Interviewer: The target is a DUF1036 domain-containing protein from unclassified Chamaesiphon.

Target sequence: MKRLLTILGIISTVGTIGWASEVRAELTLCNRFDRPVYLAFSHKKADRPQLGAIVKGWWYAKPGQCQTVYSNSLNNRENYSYYAISDDGKQKWQAENTSSEVCISDRGFDLTNAEVSGKQAQCTAPSYPVRFQSIDTKDRQNVTFDLKN

Starting minibinder: NELAEEVEAMLEYLEEELEELKEDHPDYNSKNADRSIEILKELIELAENEDDPEEKQDILEDALEVAEIIAREIERAERGHEGDGNGGDYSPNQ

Co-folded model of the target and the binder:
Amino acid sequence: MKRLLTILGIISTVGTIGWASEVRAELTLCNRFDRPVYLAFSHKKADRPQLGAIVKGWWYAKPGQCQTVYSNSLNNRENYSYYAISDDGKQKWQAENTSSEVCISDRGFDLTNAEVSGKQAQCTAPSYPVRFQSIDTKDRQNVTFDLKN
Amino acid sequence: NELAEEVEAMLEYLEEELEELKEDHPDYNSKNADRSIEILKELIELAENEDDPEEKQDILEDALEVAEIIAREIERAERGHEGDGNGGDYSPNQ
């Protein structure tokens, strides 16, 4: 158990250092709302349909706090999106259309193929679909996106 | 290819860890992890059949991301079953 985490941490650090000789990319979400928020983040590569949407959560951000949700290169062949909800559940950040649904779970999660497609909204329990809001990175490698009312 | 060997070794390791998790926690719903394992295997096969070294590298880097996803899922499931009262179930307001 602890062995798995330590090994993966070491491998990831060494692998990243060994090939990351260029400027690192970051996508950062900043809480500009007046309550703490929970954040989920999703990315999908158009040229890797086998992956579907990859989704991760939860980050927790106090008012004024920022969270780096993605540290790999940003590019125009990926779609990036997020979902956020205030700690009291009264404020949500999400798209209006159902074609943006991605599977999430109440406890922390990392999921592959999490995009809900067609009319078969089939997230595997305990996951369930919520609408995500797309992020326009404007072809930049360092993006900060502000959550505000 | 050294990255391909690393990814294949990670797959074998993660399959063993997932099987141990299922044995230790029969109530664990493994469908998401099982699906991610299948995706990892598909990416490894895709990389094996790719002749372009740069595209092969890109596929293998995607495979590493999937492997990390599986590892974090296993870690979360194990942590939840170790009786950690601090990490009890919660909803960000359903």

Designer: All structures and outcomes here are computed predictions, not measurements.

Interviewer: The first candidate is p.Glu73Val, in the binder's third helix, where the glutamate grazes the target's Asp110. Is it a better binder?

Designer: Yes, it's predicted to be better, and becomes the template. Valine also just grazes Asp110, but the pose shifts and binder Asn32 gains a hydrogen bond to that residue's backbone. Removing a negative charge near the aspartate may help.

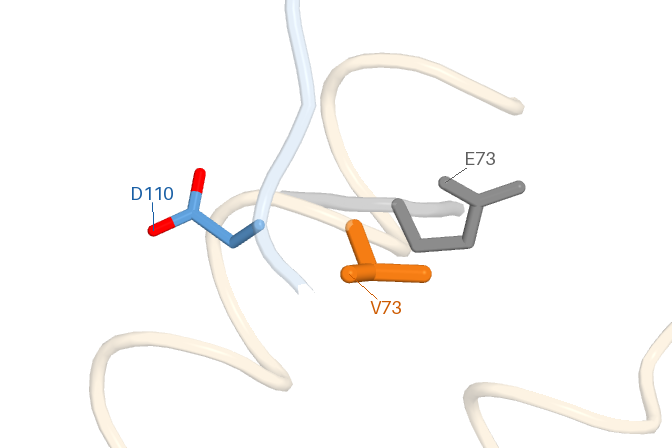
The p.Glu73Val edit beside target Asp110, with the old side chain gray, the new one orange and target residues blue. These views use one predicted model apiece and draw its polar contacts as dashes; the description keeps to bonds found in a majority of the models.

Interviewer: In the same helix, Asp62 forms salt bridges with the target's Lys45 and Arg48. Does p.Asp62Gln push affinity up or down?

Designer: Sharply down, in the prediction. The binder repositions, and glutamine meets the target's Ile54 and the backbone of Leu51. A neutral amide probably cannot replace the charge pairing.

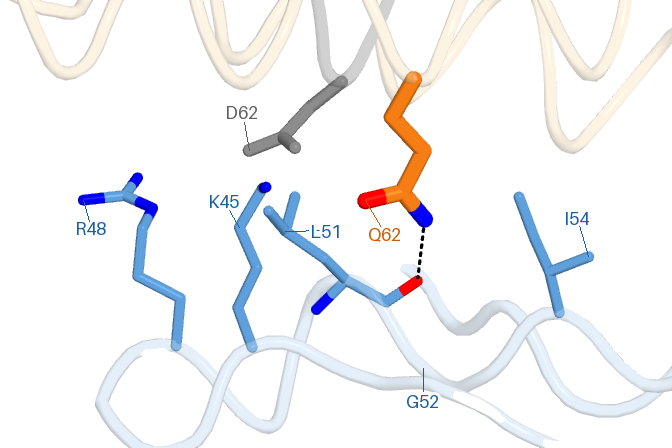
The p.Asp62Gln edit with target Lys45, Arg48, Leu51 and Ile54.

Interviewer: Characterise p.Glu6Met, in the first helix, where glutamate rests against the target's Val14.

Designer: Neutral: predicted binding is about the same, so the template stays. Methionine keeps that contact, and nearby packing is added to no evident benefit.

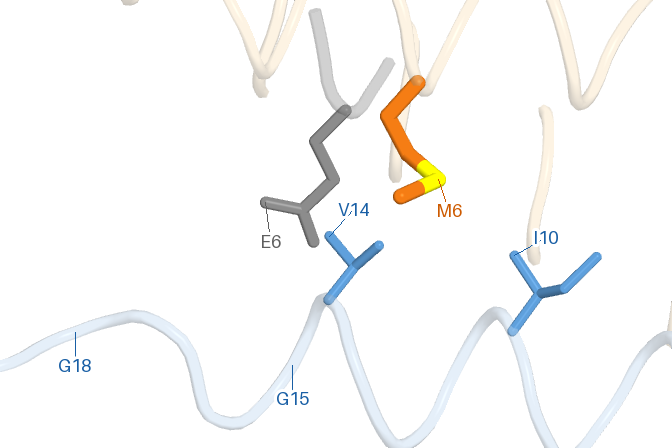
The p.Glu6Met edit near target Ile10 and Val14.

Interviewer: Now p.Leu43Phe with p.Arg72Glu. Leu43, in the second helix, brushes the target's Arg48. Arg72, in the third, pairs with target Asp110 while lying near the like-charged Lys56. Is this a better binder?

Designer: No, it's modelled as far poorer. The pose moves, phenylalanine meets target Leu51, and Glu72 has no lasting contact. Reversing a charge opposite Asp110 looks costly, but the two effects are mixed here.

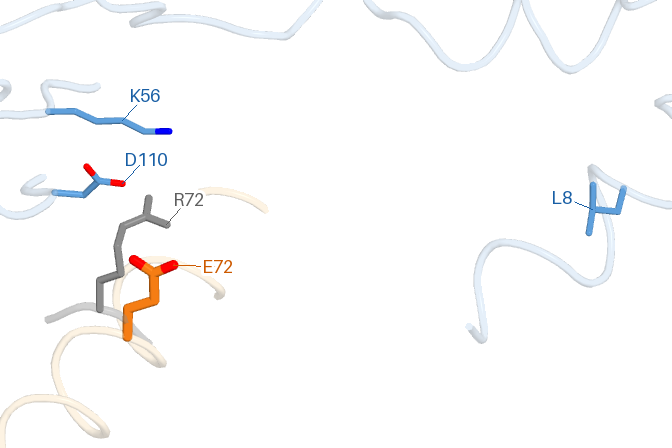
The p.Arg72Glu edit with target Leu8, Lys56 and Asp110.

Interviewer: Does p.Leu43Phe alone, replacing that light touch on Arg48, move affinity up or down?

Designer: Predicted affinity drops steeply, even though the ring lies against the target's Arg48, Gln50 and Leu51. Those contacts don't explain the loss; perhaps leucine's shape fits better. So the previous result cannot be pinned on Glu72.

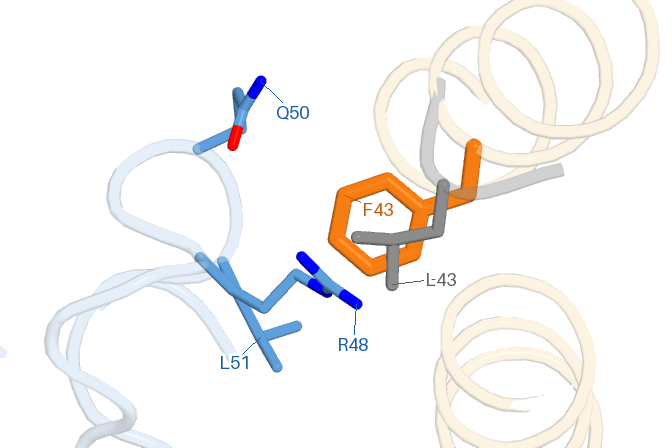
The p.Leu43Phe edit with target Arg48, Gln50 and Leu51.

Interviewer: Characterise p.Leu43Met with p.Glu61Ser. The same leucine goes, along with a third-helix glutamate that makes no regular target contact.

Designer: Strongly unfavourable: computed binding suffers. Methionine settles on target Leu51 in an altered pose, and serine stays clear. A preference for leucine would fit again, though the serine could contribute.

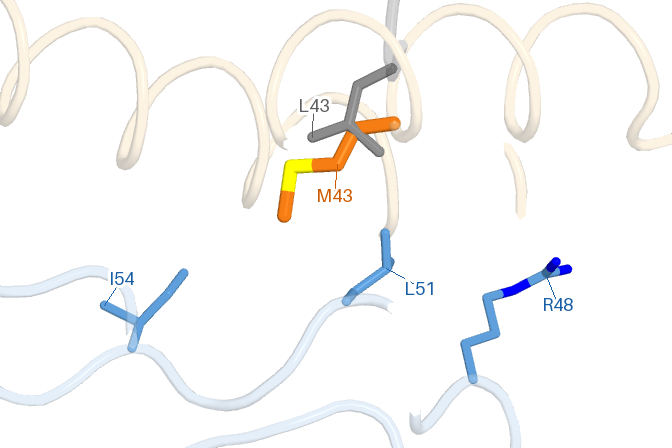
The p.Leu43Met edit with target Arg48, Leu51 and Ile54.

Interviewer: Take p.Glu6Leu with p.Leu64Phe. Glu6 touches the target's Val14, while Leu64, in the third helix, has no stable partner on the target. A better binder?

Designer: No, candidate and template are predicted to be on par. Neither new side chain holds a target contact, suggesting that the touch on Val14 is dispensable.

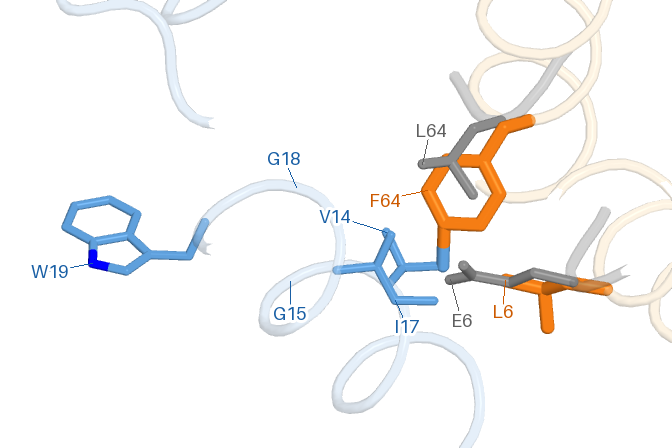
The p.Glu6Leu and p.Leu64Phe edits near target Val14, Ile17 and Trp19.

Interviewer: What about p.Glu6Asp with p.Glu55Met? Glu6 again starts on Val14. Glu55, in the third helix, forms a salt bridge with target Arg48 but sits near target Asp47. Up or down?

Designer: Neither direction, the prediction suggests. Aspartate keeps the Val14 contact, while methionine loses touch with the target. Relief from repulsion by Asp47 may offset the lost salt bridge. The template stands.

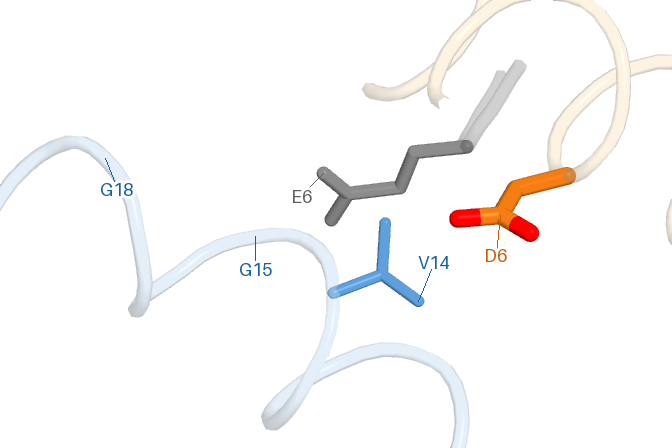
The p.Glu6Asp edit near target Val14, Gly15 and Gly18.

Interviewer: Characterise p.Pro92Ile, in the binder's tail loop, where proline lies against the target's Tyr38 and Trp58.

Designer: Favourable: predicted binding improves, and this becomes the template. Isoleucine keeps both aromatic contacts, adds target Ile85 and Asp106, and forms a backbone-to-backbone hydrogen bond with Asp106. Binder Tyr90 gains another with target Gly108. Isoleucine likely fills this hydrophobic patch better, and unlike proline it has a backbone NH to donate.

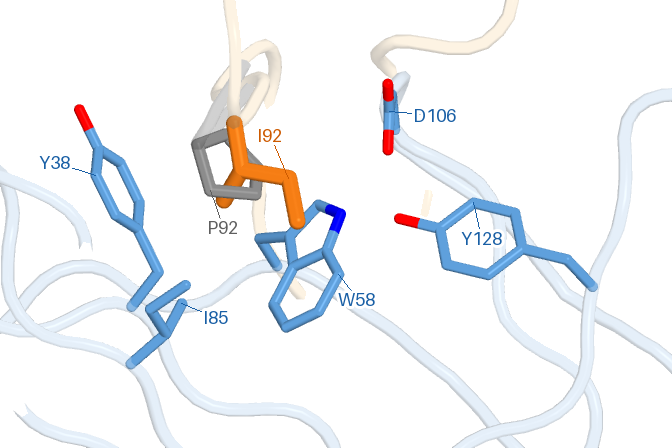
The p.Pro92Ile edit with target Tyr38, Trp58, Ile85, Asp106 and Tyr128.

Interviewer: In that tail, consider p.Glu82Val with p.Tyr90Phe. Glu82 skims the target's Arg107. Tyr90 contacts target Tyr38 and Tyr60, besides its bond to Gly108. Is this a better binder?

Designer: No, it's expected to be much poorer. Valine loses contact, while phenylalanine keeps tyrosine's partners and adds target Trp58. The missing hydroxyl or the lost charge near Arg107 could matter, but the contacts don't settle it.

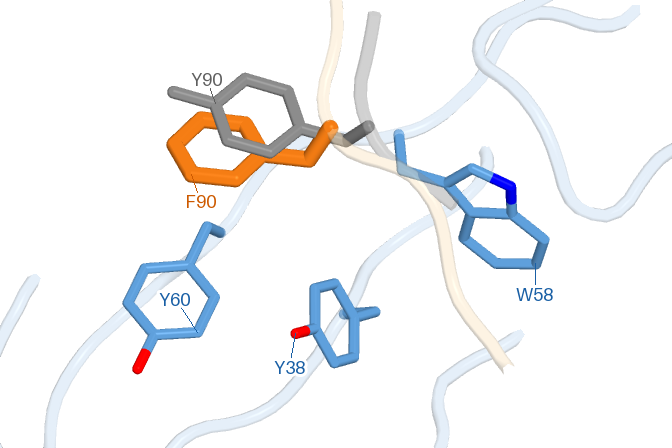
The p.Tyr90Phe edit with target Tyr38, Trp58 and Tyr60.

Interviewer: Ile69, in the third helix, nestles among the target's Ile54, Lys56, Asp110 and Thr112. Which way does p.Ile69Gln push affinity?

Designer: Far down, as modelled. Glutamine keeps Asp110 and hydrogen-bonds to the backbone of target Leu111, but loses the other packing. Binder Glu65 also loses its salt bridge to Lys56. This spot seems to need a hydrophobic side chain more than a hydrogen bond.

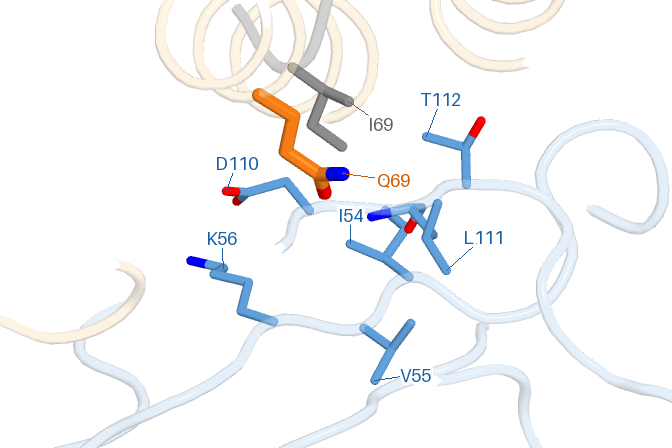
The p.Ile69Gln edit with target Ile54, Lys56, Asp110, Leu111 and Thr112.

Interviewer: Characterise p.Arg76Ala. Further along that helix, this arginine lies across the target's Gly108 and Phe109 and pairs with Asp110.

Designer: Unfavourable: predicted binding suffers. Alanine no longer engages the target, and binder Glu65 and Ile69 both let go of target Lys56. Arginine's reach and charge probably help seat the helix.

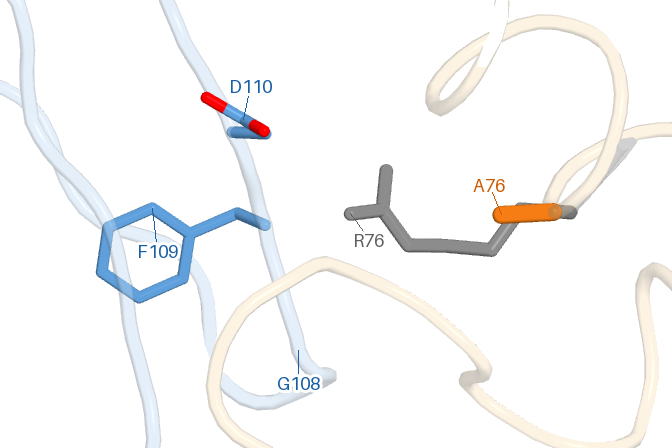
The p.Arg76Ala edit with target Gly108, Phe109 and Asp110.

Interviewer: With p.Asp62Asn, the aspartate bridging the target's Lys45 and Arg48 becomes an amide of similar size. A better binder?

Designer: No, it's predicted to be far poorer. Asparagine still touches Lys45, but both its salt bridges vanish and the pose changes. Together with glutamine, this points to charge as what matters here.

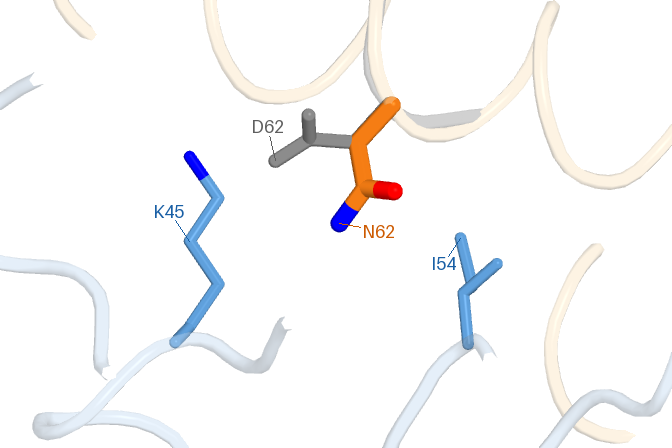
The p.Asp62Asn edit with target Lys45 and Ile54, the old binder overlaid on the new pose.

Interviewer: Gly87, in the tail, has no persistent target contact. Does p.Gly87Val send affinity up or down?

Designer: Neither, going by the prediction, so the template is retained. Valine doesn't engage the target either, which probably explains the tolerance.

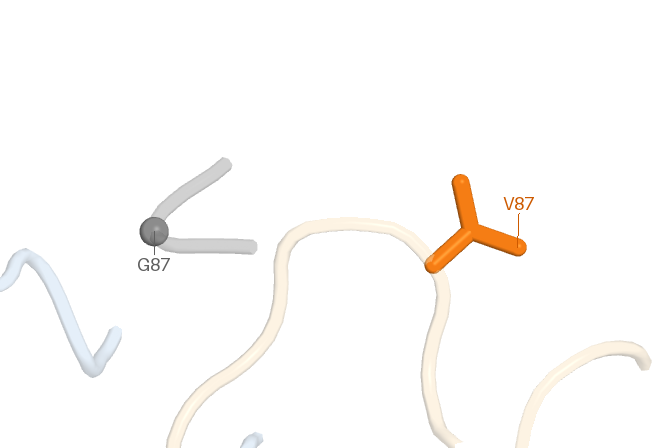
The p.Gly87Val edit, the old binder overlaid on the new pose, with no target residue close enough to draw.

Interviewer: Characterise p.Tyr13Glu with p.Ser36Asp. Tyr13, in the first helix, holds no target contact; Ser36, in the second, hydrogen-bonds to the target's Thr112.

Designer: Favourable: computed binding improves, giving a new template. Aspartate keeps the hydrogen bond and also presses against Thr112, while Glu13 has no fixed partner. Binder Ile39 and Leu43 switch to target Gln50. A snugger fit at Thr112 may help, but neither edit can be credited alone.

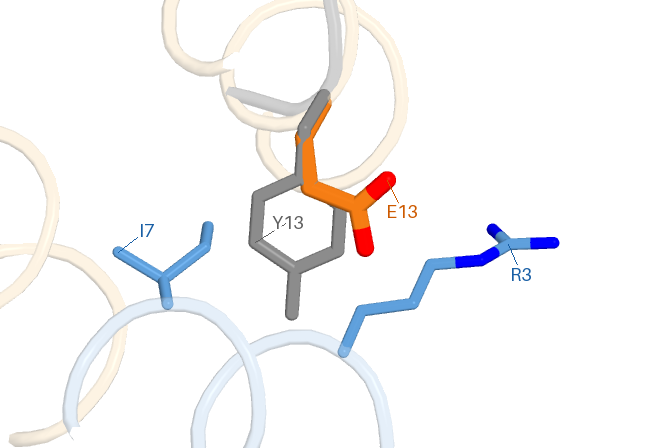
The p.Tyr13Glu edit near target Arg3 and Ile7, the old binder overlaid on the new pose.

Interviewer: Which design is best overall?

Designer: That one, carrying p.Glu73Val, p.Pro92Ile, p.Tyr13Glu and p.Ser36Asp. It is predicted to bind far better than the start, with a confidently modelled interface.

Final sequence: NELAEEVEAMLEELEEELEELKEDHPDYNSKNADRDIEILKELIELAENEDDPEEKQDILEDALEVAEIIARVIERAERGHEGDGNGGDYSINQ

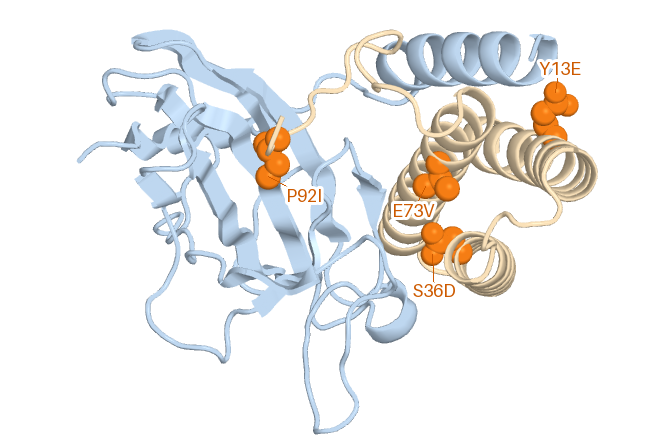
The final complex, target pale blue and binder pale orange, with side chains that differ from the start as orange spheres.

Interviewer: What does this target want from a binder?

Designer: The predictions favor a third helix that matches the target's charges: Asp62 facing target Lys45 and Arg48, and Arg76 facing target Asp110. Binder Glu65 and Arg72 also form salt bridges, though neither is tested alone. Between them belongs hydrophobic Ile69, and at 73 valine is preferred to glutamate.

In the tail, they favor isoleucine at 92 against the target's Tyr38, Trp58 and Ile85, with backbone hydrogen bonds to target Asp106 and Gly108. Elsewhere on the binder, keep Leu43 and, more tentatively, Glu82 with Tyr90 and Glu13 with Asp36. Positions 6, 55, 64 and 87 appear tolerant.

Avoid neutral amides at 62, glutamine at 69, alanine at 76 and phenylalanine at 43. Added contacts alone don't promise better predicted binding.